Q: The target is a HEAT repeat domain-containing protein from Streptomyces: MSRMPVSASLILEFVRNIAASDPRVRELAADQVTDLASSYSLTDGRVLTGVLATAALCEEDPAALEAQLNAIIQLGPLAEPDMVAILQALDVDELPGELGDYVRDILEG

The starting antibody Fv, numbered sequentially along each chain, is: VH: QVQLQESGPGLVKPSQTLSLTCSFSGFSDTSVLYRVGWIRQPSGKGLEWLAHIIWDAQPLYNPSLKSRLTISKDTSKNQVSLKITSVTAADTAVYFCARFEFTEEPKFSWGQGTLVTVSS VL: DIQMTQSTSSLSASVGDRVTITCRASQSIGSALNWYQQKPGKAVKLLIYWADELQSGVPSRFSGSGSGTDYTLTISSLQQEDFATYFCQQFRLTSWTFGQGTKLEIK

A: The structures and binding effects that follow may be plausible, but all are computed and none is measured.

Q: Where does the candidate L:G30->S + L:E53->Q + L:R92->I + L:L93->V land relative to the starting sequence?

A: Far below it in predicted binding. With H: and L: marking the antibody's heavy and light chains, and target residues left unprefixed, the starting model has salt bridges from L:E53 to R24 and from L:R92 to E27 and D31. L:L93 lies against D35 and hydrogen-bonds to Q32 through its backbone, while L:G30 only grazes E27. The candidate cannot be placed reliably on the target. Removing both charges is a plausible cause, but no single mutation can be blamed.

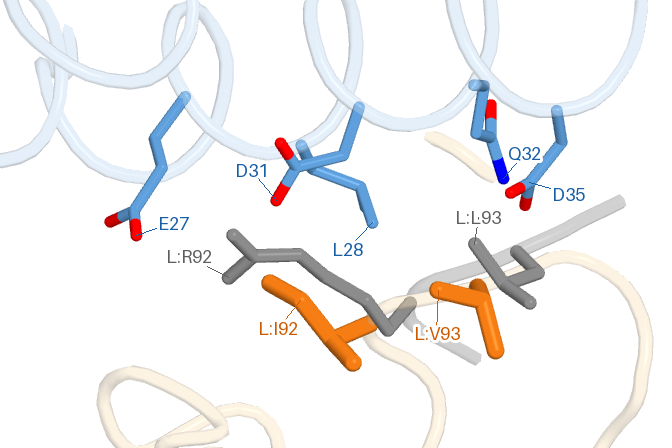
L:R92->I + L:L93->V near target E27, L28, D31, Q32 and D35, with old side chains gray, new ones orange and target residues blue. In every panel, a dashed line is a polar contact in that particular model; a bond that most other predictions lack is treated as absent in the text.

Q: Does H:Q58->Y compromise recognition of the target?

A: No, predicted recognition improves. In CDR-H2, the glutamine rests against S7 and hydrogen-bonds to its backbone. Tyrosine gives up that bond but lies across P5, V6, S7 and L10. Its broad ring probably suits this largely nonpolar patch better than an amide does. This candidate becomes the parent sequence.

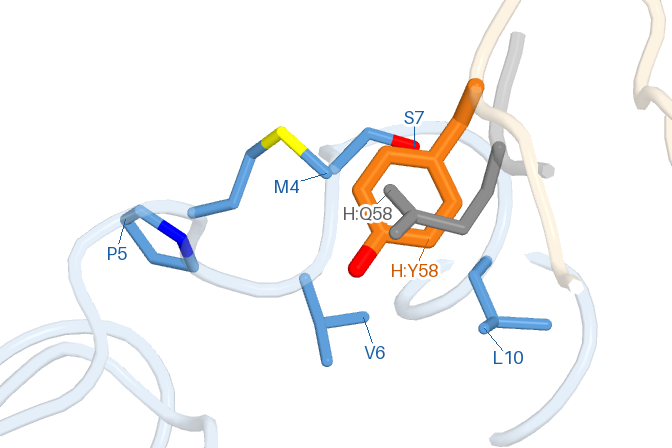
H:Q58->Y beside target M4, P5, V6, S7 and L10.

Q: Is H:Y58->R + H:L60->V + H:T103->I + L:F91->L predicted to bind more strongly?

A: No, it is predicted to bind more weakly. H:R58 trades the tyrosine's packing for a hydrogen bond to the M4 backbone. H:V60 loses the leucine's contact with L10, and H:I103 loses a marginal one with V25. L:F91 packs against L28 and bonds to Q32 through its backbone, whereas leucine only brushes both. Thinner nonpolar packing may be responsible, though the individual effects cannot be separated.

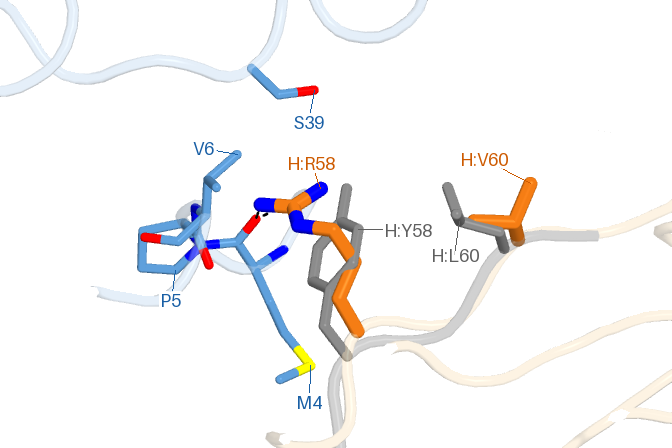
H:Y58->R + H:L60->V near target M4, P5, V6 and S39, with the old binder laid onto the new pose.

Q: Where does L:T94->W land relative to the parent sequence?

A: Below it, by prediction. This CDR-L3 threonine touches Q32, D35 and L36, and hydrogen-bonds to D35 through both side chain and backbone. Tryptophan reaches further, to L10 and F14, and bonds to the Q32 backbone, but loses the bonds to D35. Heavy-chain contacts with S7, E13 and D22 also drop away, so the added bulk seems to disturb more than it contributes.

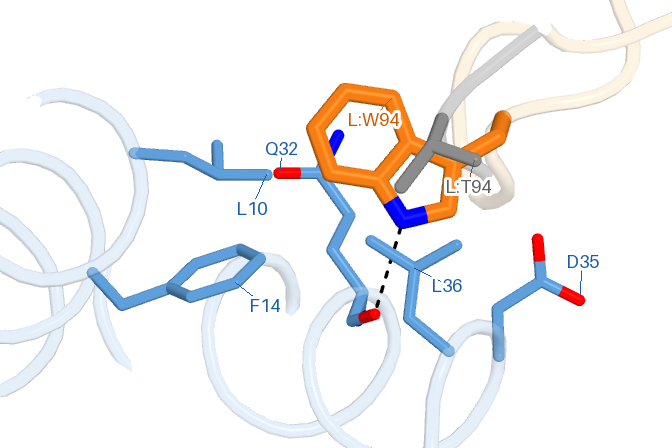
L:T94->W among target L10, F14, Q32, D35 and L36.

Q: Does H:I54->L compromise recognition?

A: No, modelled recognition improves. Isoleucine at this CDR-H2 position contacts L10, while leucine contacts both S9 and L10. Moving the branch further from the backbone may let the side chain fit this helix more closely. Elsewhere, L:W50 picks up V25 and H:F102 lets go of N17. The mutation is carried forward.

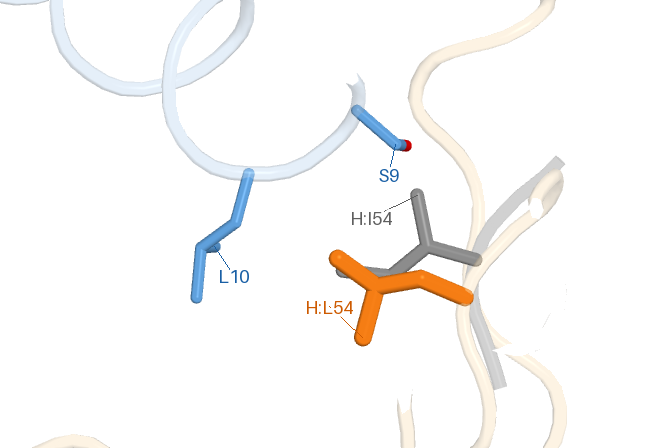
H:I54->L beside target S9 and L10.

Q: Is H:L60->F + H:F102->L + L:L93->D + L:T94->S expected to bind more strongly?

A: Yes, stronger binding is predicted. In CDR-H3, H:L102 keeps the phenylalanine's contact with L28 and adds backbone hydrogen bonds to R16 and N17. H:F60 skims L10 where leucine skimmed L36. L:D93 and L:S94 have no lasting contacts, giving up their predecessors' hold around Q32 and D35. Meanwhile, the unchanged H:D56 gains hydrogen bonds to A8 and S9. The new heavy-chain bonds may outweigh the light-chain losses, but this candidate alone cannot assign credit. All four mutations enter the parent sequence.

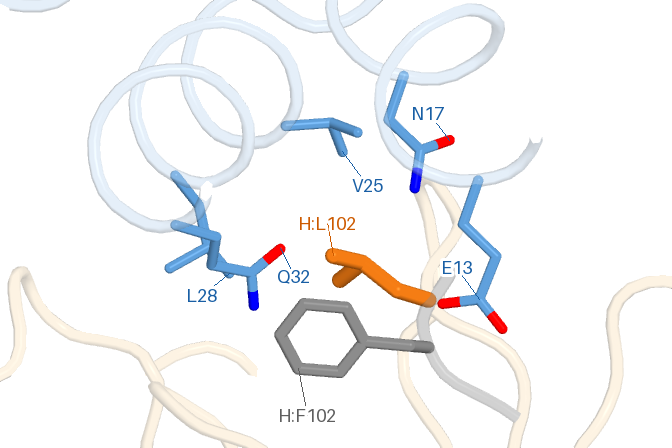
H:F102->L among target E13, N17, V25, L28 and Q32.

Q: How does H:D56->M compare with the parent sequence?

A: Its predicted binding is far weaker. The CDR-H2 aspartate anchors a web of hydrogen bonds to S7, A8 and S9, where a target helix begins. Methionine only grazes S7 and L10, and H:L102 loses its bonds to R16 and N17. A short carboxylate is well suited to the exposed backbone NH groups at the start of a helix, a role methionine presumably cannot fill.

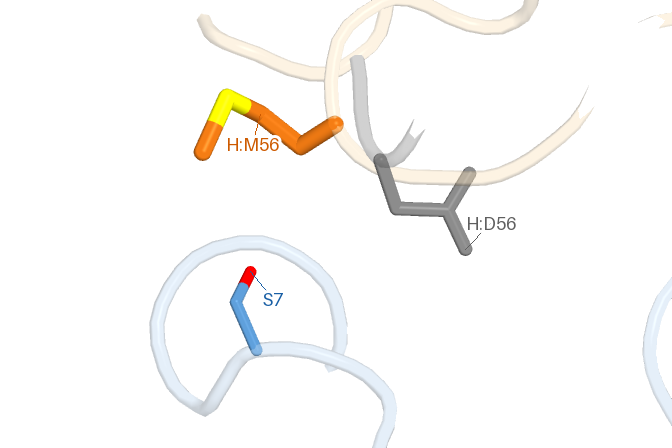
H:D56->M near target S7, with the old binder laid onto the new pose.

Q: Does H:L33->R + H:L102->Q + H:E104->L + L:R92->E compromise recognition?

A: Yes, predicted recognition suffers severely. In the parent sequence, H:L33 sits against L12, E13 and R16, H:L102 against L28, and H:E104 bonds to S21. L:R92 now forms its salt bridge with D35. The candidate has no trustworthy bound structure. Making two nonpolar contacts polar, removing a hydrogen bond and putting an acid by D35 could each contribute.

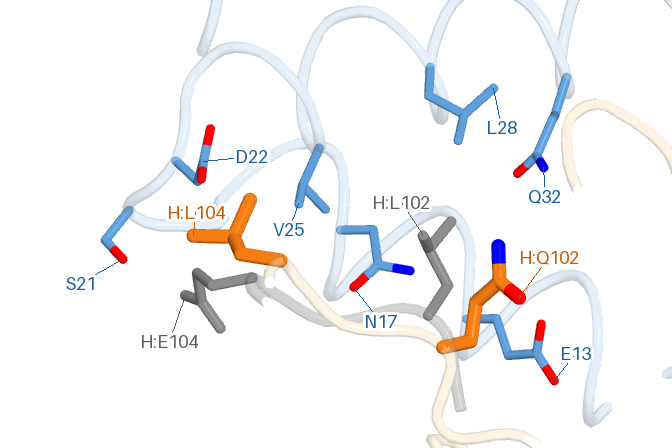
H:L102->Q + H:E104->L near target N17, S21, D22 and L28, with the candidate laid onto the earlier design's pose.

Q: Is L:R92->L alone predicted to bind more strongly?

A: No, its computed binding is weaker. Leucine keeps the backbone hydrogen bond to Q32 and gains packing against L28, but the salt bridge with D35 disappears, as does the bond from H:L102 to N17. A positive charge seems to be worth more than extra nonpolar contact along this acidic stretch.

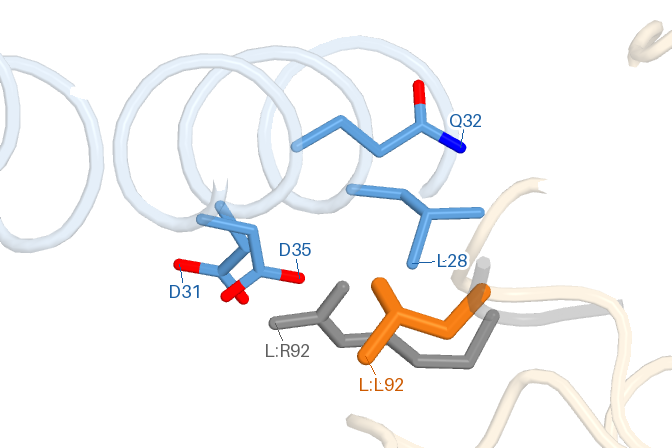
L:R92->L beside target L28, D31, Q32 and D35.

Q: Where does the reversion H:L54->I land?

A: Below the parent sequence in the predictions. Leucine's packing against S9 and L10 gives way to glancing contacts with L10 and L36, and the antibody shifts on the target. H:S31 and H:V32 find new contacts, but H:L33 loses L12 and R16, and H:R35 loses its salt bridge to E13. Leucine is now favored in two backgrounds, suggesting that side-chain shape matters here.

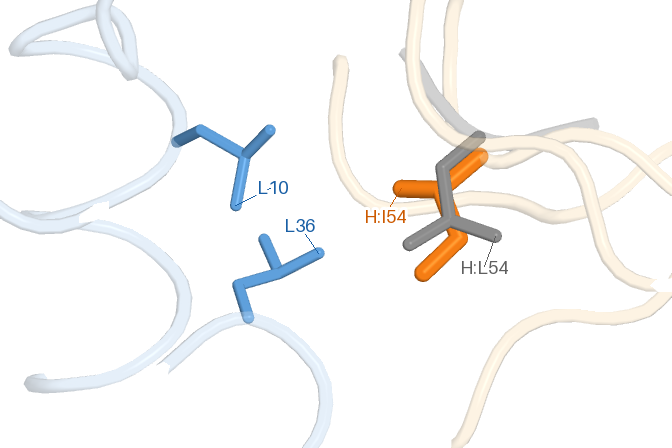
H:L54->I near target L10 and L36, with the old binder laid onto the new pose.

Q: Does H:F60->L compromise recognition?

A: Yes, modelled recognition declines. Phenylalanine at this CDR-H2 position only brushes L10, and leucine makes no persistent contact. This isolates one of the four mutations adopted together and supports keeping it, although the contacts do not explain why.

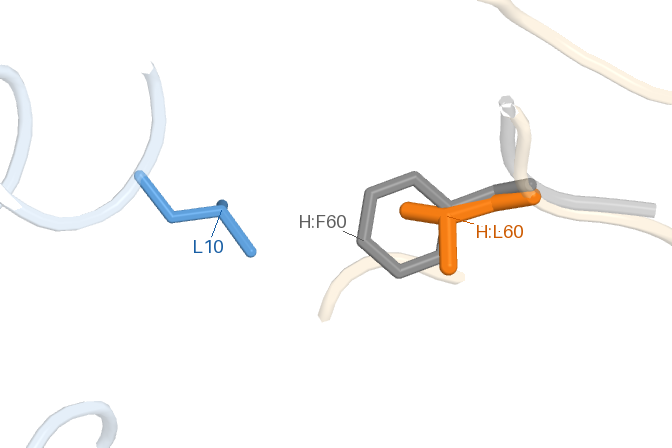
H:F60->L beside target L10.

Q: Is H:D29->L + H:Y58->K + H:L102->F + L:E53->N predicted to bind more strongly?

A: No, it is expected to bind far more weakly. H:D29 has no stable target contact to lose, but H:Y58 rests on S7, H:L102 engages R16, N17 and L28, and L:E53 pairs with R24. No dependable binding arrangement emerges for the candidate. Losing the tyrosine ring or the salt bridge could matter, but the cause remains unresolved.

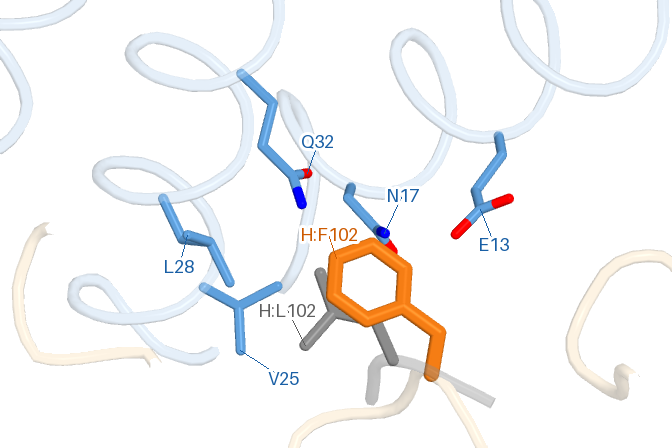
H:L102->F among target E13, N17, V25, L28 and Q32.

Q: Where does H:R35->E stand against the parent sequence?

A: Far below it in computed binding. The CDR-H1 arginine forms a salt bridge with E13, whereas glutamate puts a negative charge beside that same acid. The bonds from H:L102 to R16 and N17 also vanish, along with one from H:D56 to S9. Repulsion probably loosens the fit along this whole helix.

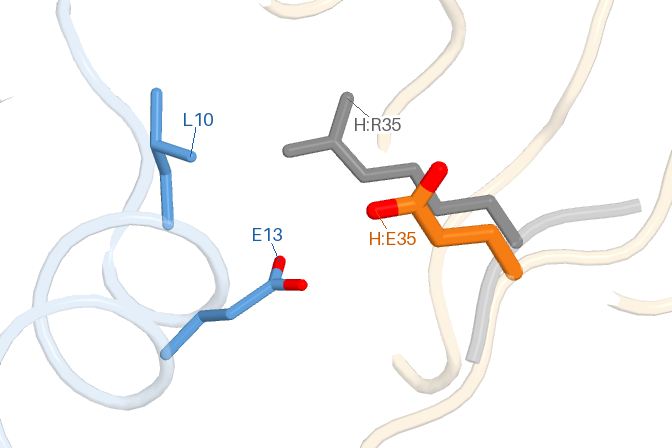
H:R35->E beside target L10 and E13.

Q: Does L:W50->P compromise recognition?

A: Yes, and the predicted loss is large. The CDR-L2 tryptophan spreads over R24, V25 and L28. With proline, the antibody's position on the target becomes uncertain. Proline offers much less surface and restricts the backbone, so lost packing and an altered loop are both plausible reasons.

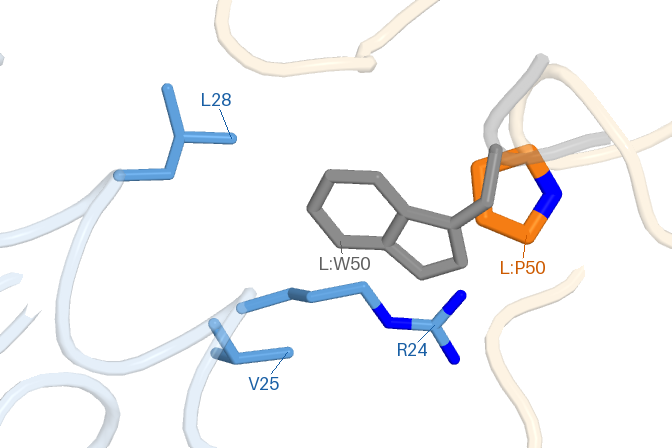
L:W50->P near target R24, V25 and L28, with the candidate laid onto the earlier design's pose.

Q: Is H:E104->K predicted to bind more strongly?

A: No, much weaker binding is predicted. The CDR-H3 glutamate hydrogen-bonds to S21 and lies against D22. Lysine might seem a natural partner for D22, yet it makes no sustained contact, the pose moves, and H:L102 loses its bonds to R16 and N17. The bond to S21 may help hold the loop in place.

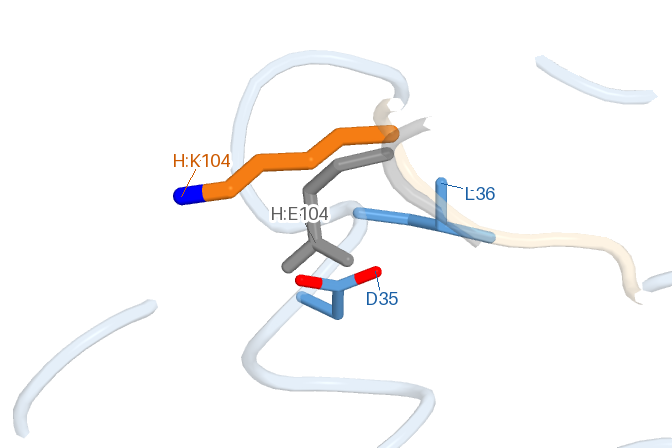
H:E104->K with target D35 and L36, the old binder laid onto the new pose.

Q: Which sequence comes out best overall?

A: The one carrying H:I54->L + H:Q58->Y + H:L60->F + H:F102->L + L:L93->D + L:T94->S. It is predicted to bind far better than the start, with a confidently modelled interface.

Its sequence is: VH: QVQLQESGPGLVKPSQTLSLTCSFSGFSDTSVLYRVGWIRQPSGKGLEWLAHILWDAYPFYNPSLKSRLTISKDTSKNQVSLKITSVTAADTAVYFCARFELTEEPKFSWGQGTLVTVSS VL: DIQMTQSTSSLSASVGDRVTITCRASQSIGSALNWYQQKPGKAVKLLIYWADELQSGVPSRFSGSGSGTDYTLTISSLQQEDFATYFCQQFRDSSWTFGQGTKLEIK

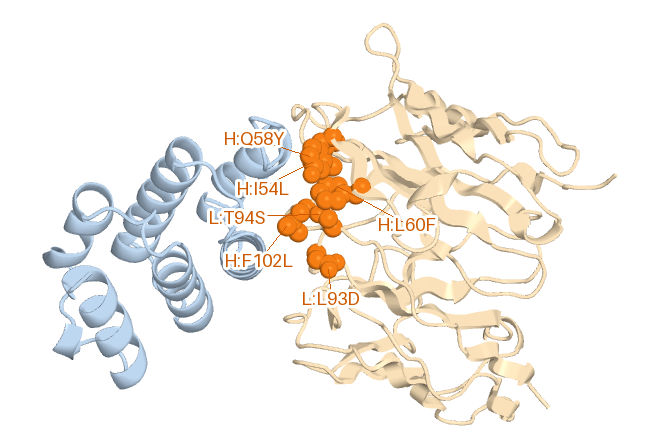
The final complex, with the target pale blue, the binder pale orange and side chains that differ from the start as orange spheres.

Q: What does this target want from a binder?

A: Around S7 to L10, the predictions favor a short hydrogen-bond acceptor, H:D56, flanked by the packing of H:L54, H:W55 and H:Y58. H:F60 is preferred to leucine despite little contact. Around L28, the favored design presents nonpolar surface from the broad L:W50 ring, L:F91 and H:L102, whose backbone also bonds to R16 and N17. H:L33 adds packing by L12.

The predictions also favor complementary polar partners: H:R35 for E13, L:R92 for D35 and H:E104 for S21, each supported by a single mutation. L:E53 pairs with R24 and H:E101 with R16, though neither is tested alone.

They argue against reversing the charge of H:R35 or H:E104, making H:D56 or L:R92 nonpolar, returning H:L54 to isoleucine, replacing L:W50 with proline, or putting tryptophan at light-chain position 94.